# Recognition of Ancylostoma L-dopachrome isomerase by a minibinder

The target is L-dopachrome isomerase from the hookworm Ancylostoma, in a sequence that may represent only part of the protein. Its binding site consists of two β-strands available for backbone pairing, a largely hydrophobic helix face and neighbouring loops.

Target sequence: MICVQYVAVHVVPDQKMTFAGTDGPCGIGILKSIGGVGGSQNNSHAKALFALIKDHLGIEGSRMYIEFVDIGASDIAHNGRTFA

The 94-residue starting binder pairs a strand with each of those target strands and lays two helices against the adjoining side chains.

Starting binder: VSEEEIVEAVAEELELVKDAIGDPEIIKLFIAIAEYLVKKHLRRRRRRRKKKKGKKKKDYFLKEVEFVFKTKKGNYFRFKLILAVLFSRKKKKQ

Modelled complex:
Amino acid sequence: MICVQYVAVHVVPDQKMTFAGTDGPCGIGILKSIGGVGGSQNNSHAKALFALIKDHLGIEGSRMYIEFVDIGASDIAHNGRTFA
Amino acid sequence: VSEEEIVEAVAEELELVKDAIGDPEIIKLFIAIAEYLVKKHLRRRRRRRKKKKGKKKKDYFLKEVEFVFKTKKGNYFRFKLILAVLFSRKKKKQ
């Protein structure tokens, strides 16, 4: 099997954010996926993602939101075509 | 293709921007996130093939992860990663 990976990374430093009226550690995030999210799967993803974030950055899950979005293959494109 | 090859591609891309990130724990975090997502996808992909349902003509994996963090070091980052993997059946067994 031959696999082709396309990875894009965008980093913007110097953001401003608060959570619950304070300026302590916090975060907001989004996981978008073609399939593999939704329903009870999101609870499993949340357990894993919040644990990883706490372990690496020390941000408590009570100070974070993570949104899960199931996108269609027609909702994202690369090189002139959608993934549909 | 293996989980390790996909995760290494993510790690190589993060290396290109490590100076802008500055905090190696953020790099480690996103490598770990990519590993989690790839592992889950590959397990689901194997189950679909065992059931022999022709669900898809194309075999691919696409995740987009976007986070904005304020860390205990006072660092603030908006970080976006898009990972797409296309699988080819071309020479797997030959």

All structures and effects described here are predictions from modelling, and none has been checked by experiment. Every mutation is in the binder, and each mutant is built from and compared with the current lead, initially the starting design.

## 1. Arg45 to Pro, Arg49 to Asn

Both arginines lie in the binder's second helix, where Arg45 rests against target Met1 and Arg49 grazes it. Replacing them is predicted to be neutral, and the current lead stays. Neither new residue keeps a steady target contact, suggesting that these contacts with Met1 contribute little.

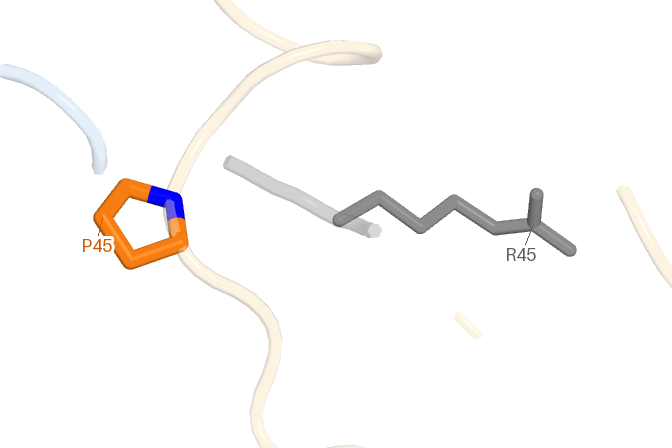
Arg45 to Pro, with the old binder overlaid on the new pose, the old side chain gray and the new orange; target residues, elsewhere blue, are too distant to appear. Only one of the repeated predictions is pictured each time, with dashes for its possible hydrogen bonds; the text goes by what most predictions agree on, which may be fewer bonds.

## 2. Val1 to Ile, Phe87 to Leu, Ser88 to Met

The binder's terminal Val1 touches target Cys3, while Phe87 and Ser88 in its second strand meet target Met1 and Ile2, respectively. The predicted effect is neutral, and the mutations are not kept. Ile1 makes only glancing contacts, Leu87 shifts to target Cys3, and Met88 retains just the backbone hydrogen bond to target Ile2. Packing at this end appears adaptable.

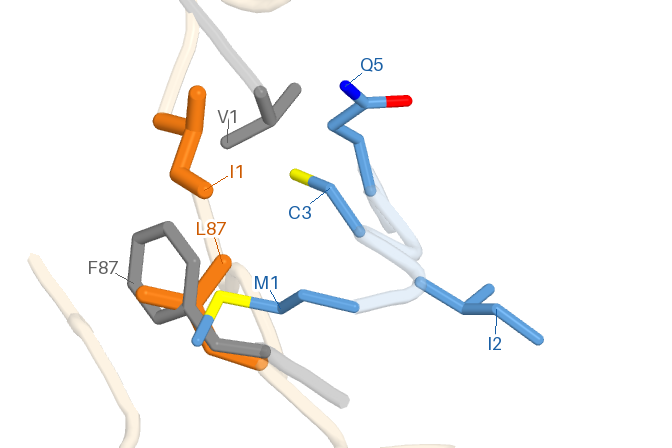
Val1 to Ile and Phe87 to Leu beside target Met1, Ile2, Cys3 and Gln5.

## 3. Leu29 to Tyr, Leu81 to Phe, Ile82 to Phe

Leu29, in the second helix, nestles among target Leu52, Ile53, His56 and Leu57. In the second strand, Leu81 skims target Val7, Ala8 and Val9, and Ile82 pairs with the Ala8 backbone. The combination is predicted to be deleterious.

Tyr29 keeps the same partners, Phe81 remains marginal and Phe82 reaches target Ile76, but binder Phe69 loses target Ile53 and Met64. The added rings may disturb neighbouring hydrophobic packing, although none is tested alone.

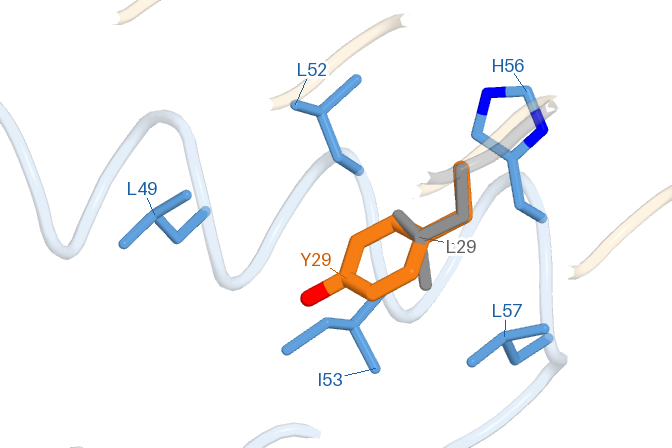
Leu29 to Tyr among target Leu49, Leu52, Ile53, His56 and Leu57.

## 4. Lys63 to Leu, Lys70 to Arg

In the first strand, Lys63 hydrogen-bonds to target Ser33. Lys70 lies along target Met17, Asp23, Gly24 and Cys26, bonding to the backbones of Asp23 and Cys26. This mutant is predicted to be beneficial and becomes the current lead.

Arg70 forms a salt bridge with target Asp23, whose carboxylate suits the broad guanidinium group. Leu63 makes little contact, but target Ser33 gains hydrogen bonds from binder His41 and the Leu62 backbone. Either rearrangement could account for the gain.

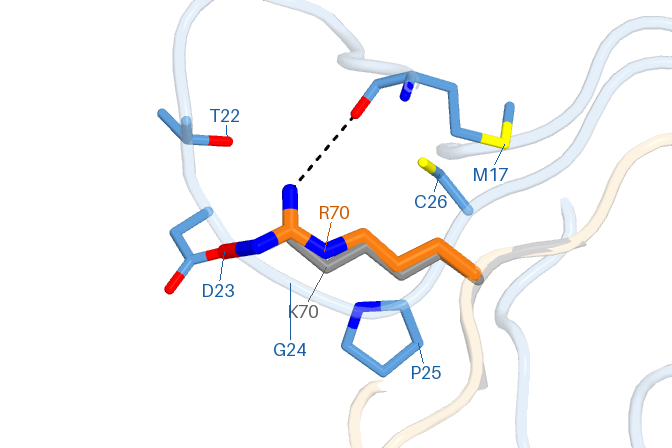
Lys70 to Arg beside target Met17 and the stretch from Thr22 to Cys26.

## 5. Val1 to Ala, Glu64 to Trp

Val1 contacts target Cys3, and first-strand Glu64 meets target Lys32 through both packing and backbone pairing. The mutations are predicted to be neutral and are set aside. Ala1 has no stable partner, while Trp64 keeps target Lys32 and adds target Ile76. The loss and gain may cancel, or both may be unimportant.

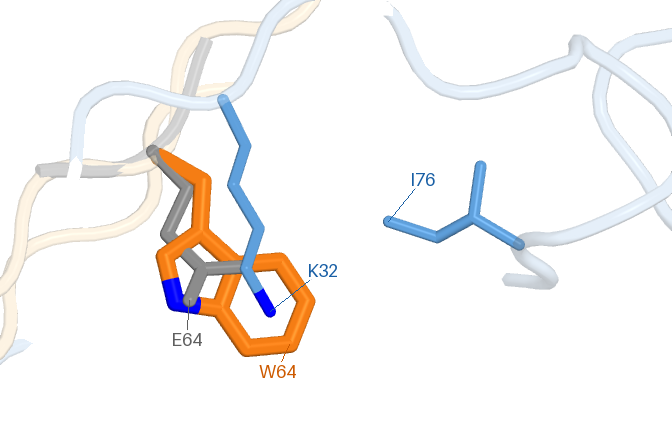
Glu64 to Trp with target Lys32 and Ile76.

## 6. Glu66 to His, Lys72 to Glu, Phe77 to Trp

First-strand Glu66 pairs with the backbone of target Ile30, loop residue Lys72 touches target Pro25, and second-strand Phe77 now only brushes target Val12, Pro13 and Gln15. Together, the replacements are predicted to be deleterious.

His66 and Glu72 preserve their contacts and Trp77 settles against target Val11 and Pro13, while binder His41 loses its bond to target Ser33. The contacts offer no clear explanation.

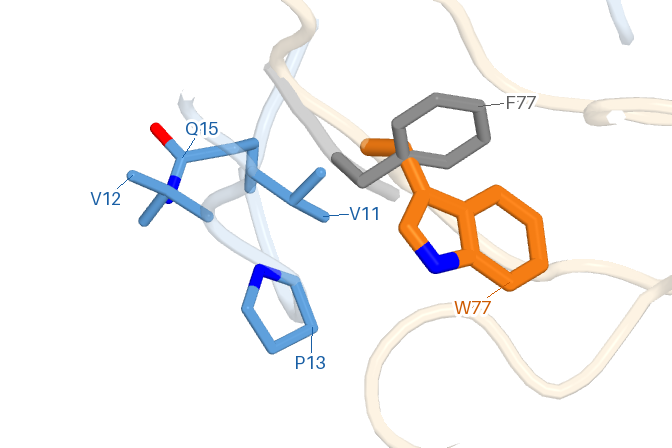
Phe77 to Trp near target Val11, Val12, Pro13 and Gln15.

## 7. Ile6 to Gln, Ile21 to Met, Tyr60 to Ile

Ile6 and Ile21, in the first helix, contact target Gln5 and Val11, respectively. First-strand Tyr60 lies against target Ile34 and Phe83 and hydrogen-bonds to the Phe83 backbone. This mutant is predicted to be strongly deleterious.

Both helix positions keep their partners, whereas Ile60 retains only the packing with target Phe83. Isoleucine lacks tyrosine's reach and hydroxyl, making it a plausible cause, though the helix mutations may contribute.

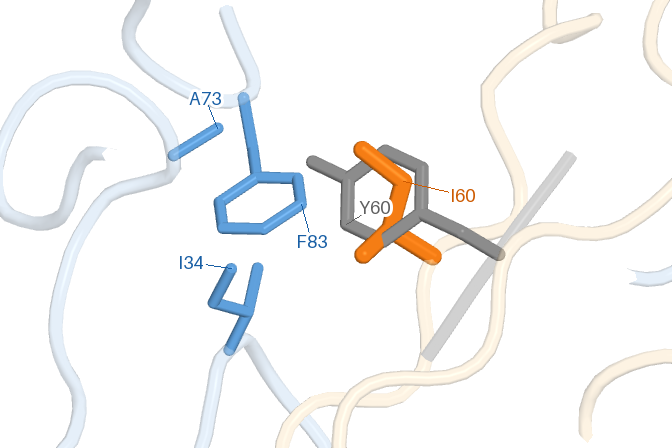
Tyr60 to Ile with target Ile34, Ala73 and Phe83.

## 8. Glu25 to Arg, Tyr76 to Thr, Phe77 to Val

Glu25, in the second helix, hydrogen-bonds to target His56. Second-strand Tyr76 pairs with target Asp14 and covers target Gln15, Lys16 and Met17, while Phe77 makes only light contact. The set is predicted to be beneficial, and all three mutations enter the current lead.

Thr76 preserves the pairing and adds a hydrogen bond to the backbone of target Gln15, while Arg25 and Val77 scarcely reach the target. The new bond may help, as may the preference of β-branched threonine and valine for strands, but their contributions cannot be separated.

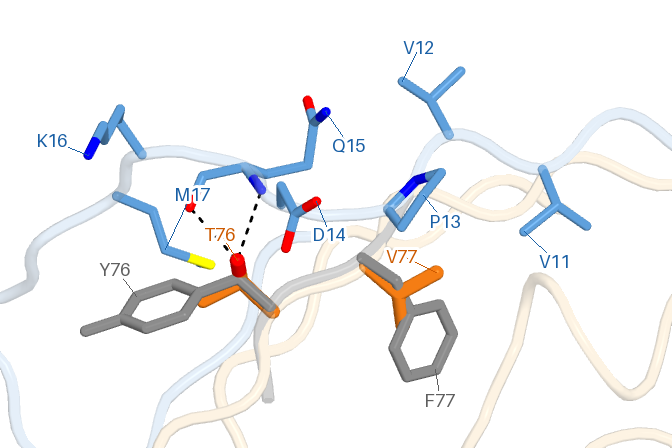
Tyr76 to Thr and Phe77 to Val along target Val11 to Met17.

## 9. Leu14 to Trp, Ala32 to Thr, Phe87 to Ile

First-helix Leu14 meets target Val9, second-helix Ala32 meets target Leu52, and Phe87 now rests on target Cys3. A strongly deleterious effect is predicted.

Thr32 keeps its partner, but Trp14 has no steady contact and Ile87 merely grazes target Met1. Binder Ala20 and Leu86 also lose target Val11 and Tyr6, respectively. One possibility is that tryptophan is too bulky for the first helix to sit properly.

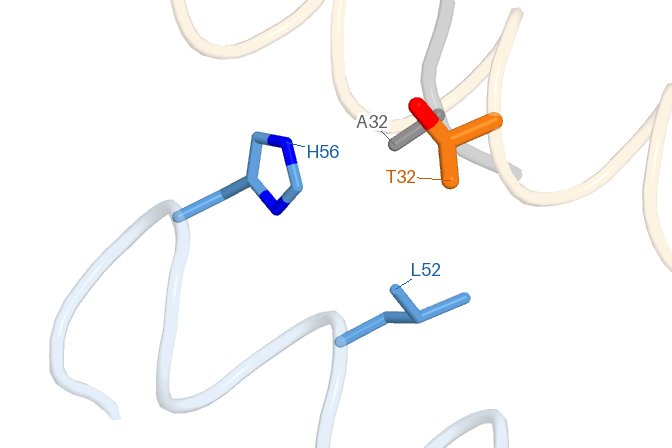
Ala32 to Thr beside target Leu52 and His56.

## 10. Lys56 to Glu, Tyr60 to Trp

Loop residue Lys56 has no stable target partner, whereas Tyr60 engages target Ile34 and Phe83. The pair of mutations is predicted to be deleterious.

Glu56 remains unengaged. Trp60 touches target Phe83 but, like isoleucine before it, loses the hydrogen bond and target Ile34. This recurrence suggests that the site prefers tyrosine's shape and hydroxyl to hydrophobic bulk alone.

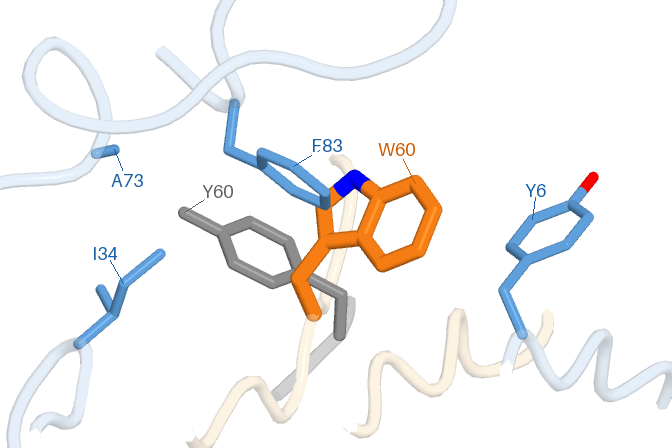
Tyr60 to Trp among target Tyr6, Ile34, Ala73 and Phe83.

## 11. Leu62 to Asn, Glu64 to Ser

First-strand Leu62 sits among target Ile34, Ile76 and Phe83, and Glu64 lies against target Lys32. These mutations are predicted to be deleterious. The backbone hydrogen bonds survive, but Asn62 loses target Phe83 and Ser64 no longer packs against target Lys32. Strand pairing probably needs support from side chains, which small polar residues supply poorly here.

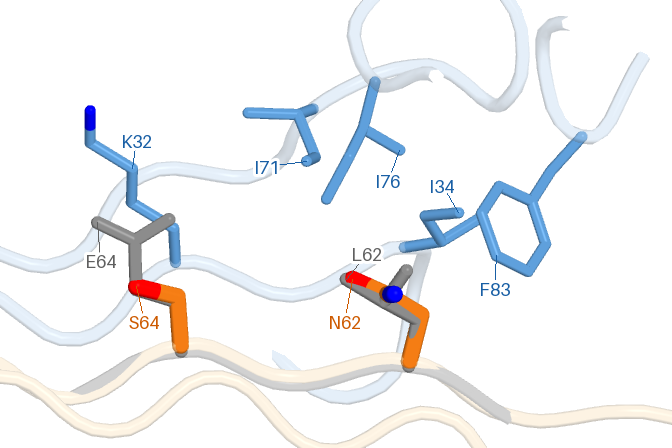
Leu62 to Asn and Glu64 to Ser with target Lys32, Ile34, Ile71, Ile76 and Phe83.

## 12. Arg25 to His, Arg78 to Asn, Phe87 to Trp

Arg25 skirts target His56 and Leu57, second-strand Arg78 pairs with target Val12 and leans on target Gln15, and Phe87 touches target Cys3. The predicted outcome is deleterious.

His25 stays peripheral and Trp87 adds target Met1. Asn78 keeps its backbone bond, but both it and binder Val68 lose target Gln15, so the shorter side chain may be responsible.

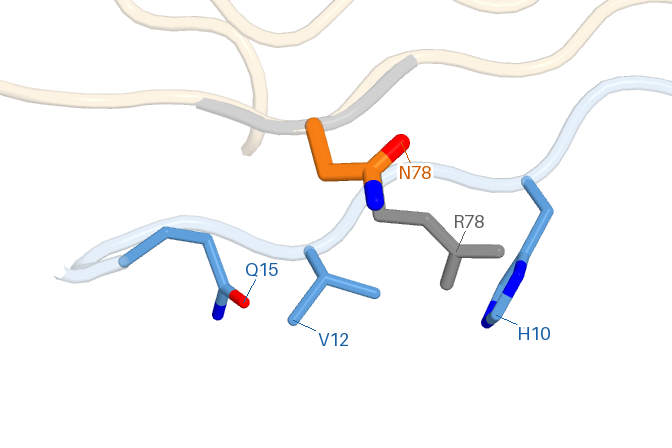
Arg78 to Asn near target His10, Val12 and Gln15.

## 13. Arg44 to His, Leu81 to Ala, Lys90 to Tyr

Second-helix Arg44 brushes target Gly35 and Gly36, Leu81 skims target Val7 through Val9, and loop residue Lys90 rests on target Ile2. Changing all three is predicted to be deleterious.

Each new residue makes only faint contact, and binder Leu14 loses target Val9. Leu81 may support the surrounding packing in a way alanine cannot, although the weaker contact with target Ile2 could also matter.

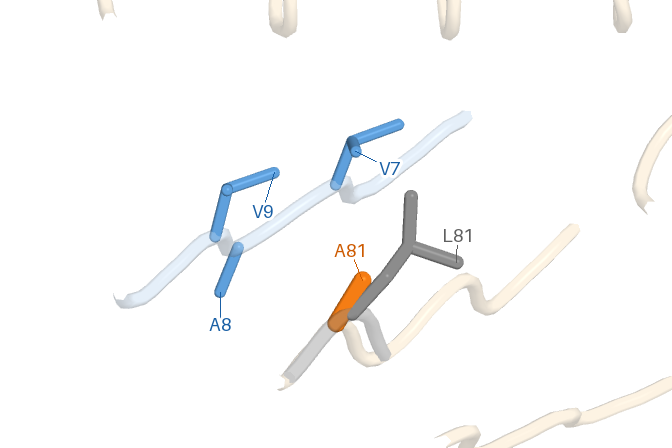
Leu81 to Ala opposite target Val7, Ala8 and Val9.

## 14. Arg44 to Met, Glu64 to Trp

Arg44 lies at the fringe of target Gly35 and Gly36, and Glu64 adjoins target Lys32. This mutant is predicted to be neutral, leaving the current lead unchanged. Met44 settles on target Gly36, and Trp64 again reaches target Ile76. Two neutral mutants carrying this tryptophan suggest that its extra contact brings little net benefit.

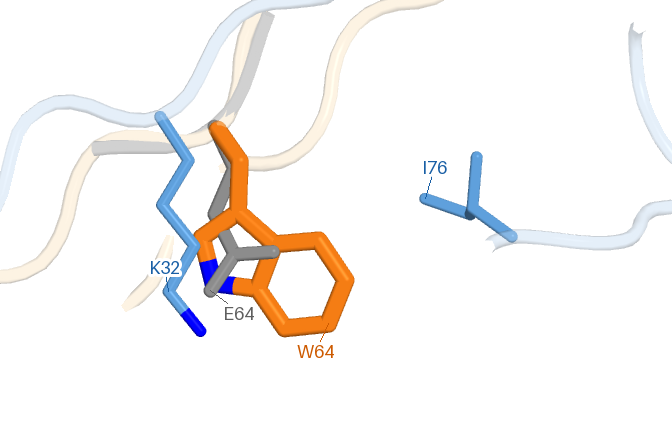
Glu64 to Trp alongside target Lys32 and Ile76.

## 15. Lys80 to Tyr, Ala84 to Phe, Leu86 to His

These second-strand residues pair with the backbones of target His10, Tyr6 and Val4, respectively. Binder Ala84 also touches target Phe83, and Leu86 touches target Tyr6. The substitutions are predicted to be deleterious.

Pairing persists, and Tyr80 and Phe84 add packing against their backbone partners. However, His86 loses target Tyr6 and binder Val10 loses target Val7. The new aromatic contacts apparently fail to compensate for the aliphatic ones lost.

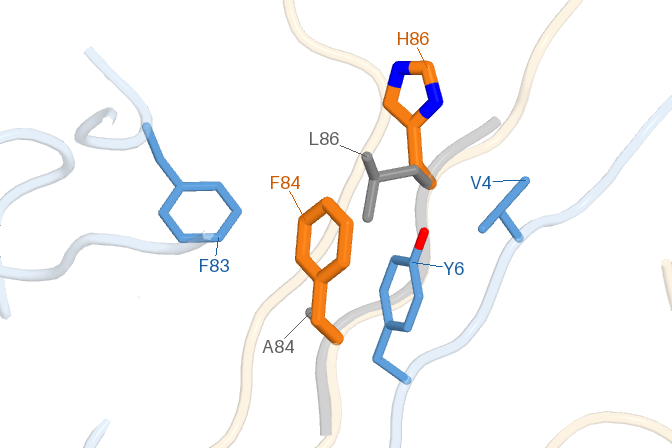
Ala84 to Phe and Leu86 to His with target Val4, Tyr6 and Phe83.

## 16. Arg45 to Pro, Phe67 to Met

Arg45 now only grazes target Met1, while first-strand Phe67 fits against target Gly29, Ile53, Met64 and Ile66. A deleterious effect is predicted for the pair.

Pro45 has no steady contact, and Met67 loses target Met64 and Ile66. Proline can distort a helix, but its tolerance in mutant 1 points to the missing phenyl ring as the likelier cause.

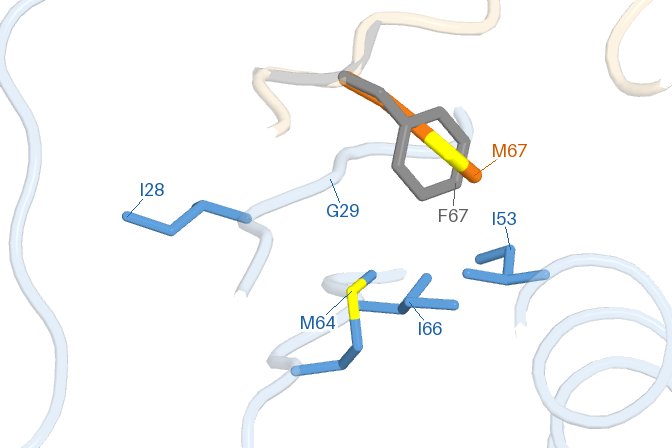
Phe67 to Met among target Ile28, Gly29, Ile53, Met64 and Ile66.

## 17. Arg45 to Ala, Glu64 to Phe, Lys72 to Arg

Arg45 lightly contacts target Met1, Glu64 meets target Lys32, and Lys72 spans target Pro25 and Gly58. The mutant is predicted to be deleterious. Ala45 disengages, Phe64 keeps glutamate's contacts, and Arg72 loses target Gly58. These small differences do not clearly explain the result.

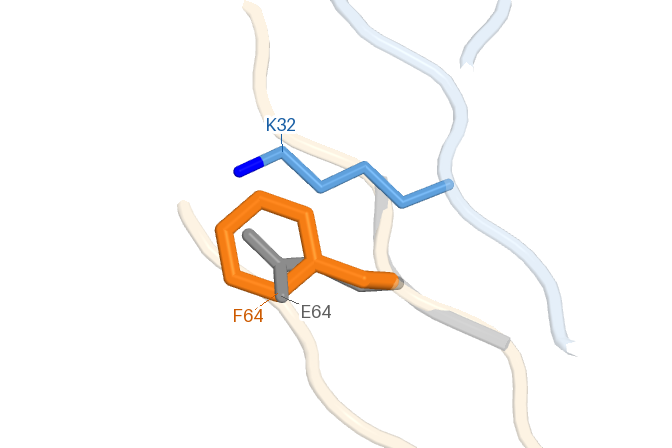
Glu64 to Phe beside target Lys32.

## What the target wants from a binder

The best design is mutant 8, which carries Glu25 to Arg, Lys63 to Leu, Lys70 to Arg, Tyr76 to Thr and Phe77 to Val. It is predicted to be far better than the start, with a confidently modelled interface.

Final binder: VSEEEIVEAVAEELELVKDAIGDPRIIKLFIAIAEYLVKKHLRRRRRRRKKKKGKKKKDYFLLEVEFVFRTKKGNTVRFKLILAVLFSRKKKKQ

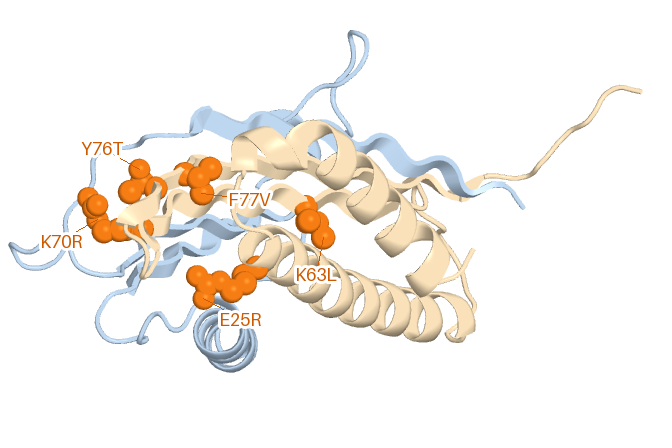
The final complex, with the target pale blue, the binder pale orange and side chains that differ from the start as orange spheres.

The predictions favor two binder strands paired with the target backbone and reinforced by well-fitted hydrophobic side chains. Binder Tyr60 and Leu62 engage target Ile34 and Phe83, binder Leu29, Phe67 and Phe69 cover the patch around target Ile53, and binder Leu14 and Leu86 meet target Val9 and Tyr6. Near the polar target residues Gln15 and Asp23, the favored binder has arginines at 70 and 78 and small β-branched residues at 76 and 77. Because the mutations come in groups, each preference remains an inference.

The models tolerate some variation at binder positions 1, 45, 49 and 88. They argue against replacing binder Tyr60 or Phe67, making 62 or 86 polar, shortening 78 or 81, and putting large rings at 14 or 29. Above all, they favor preserving close packing and hydrogen bonds over adding aromatic bulk.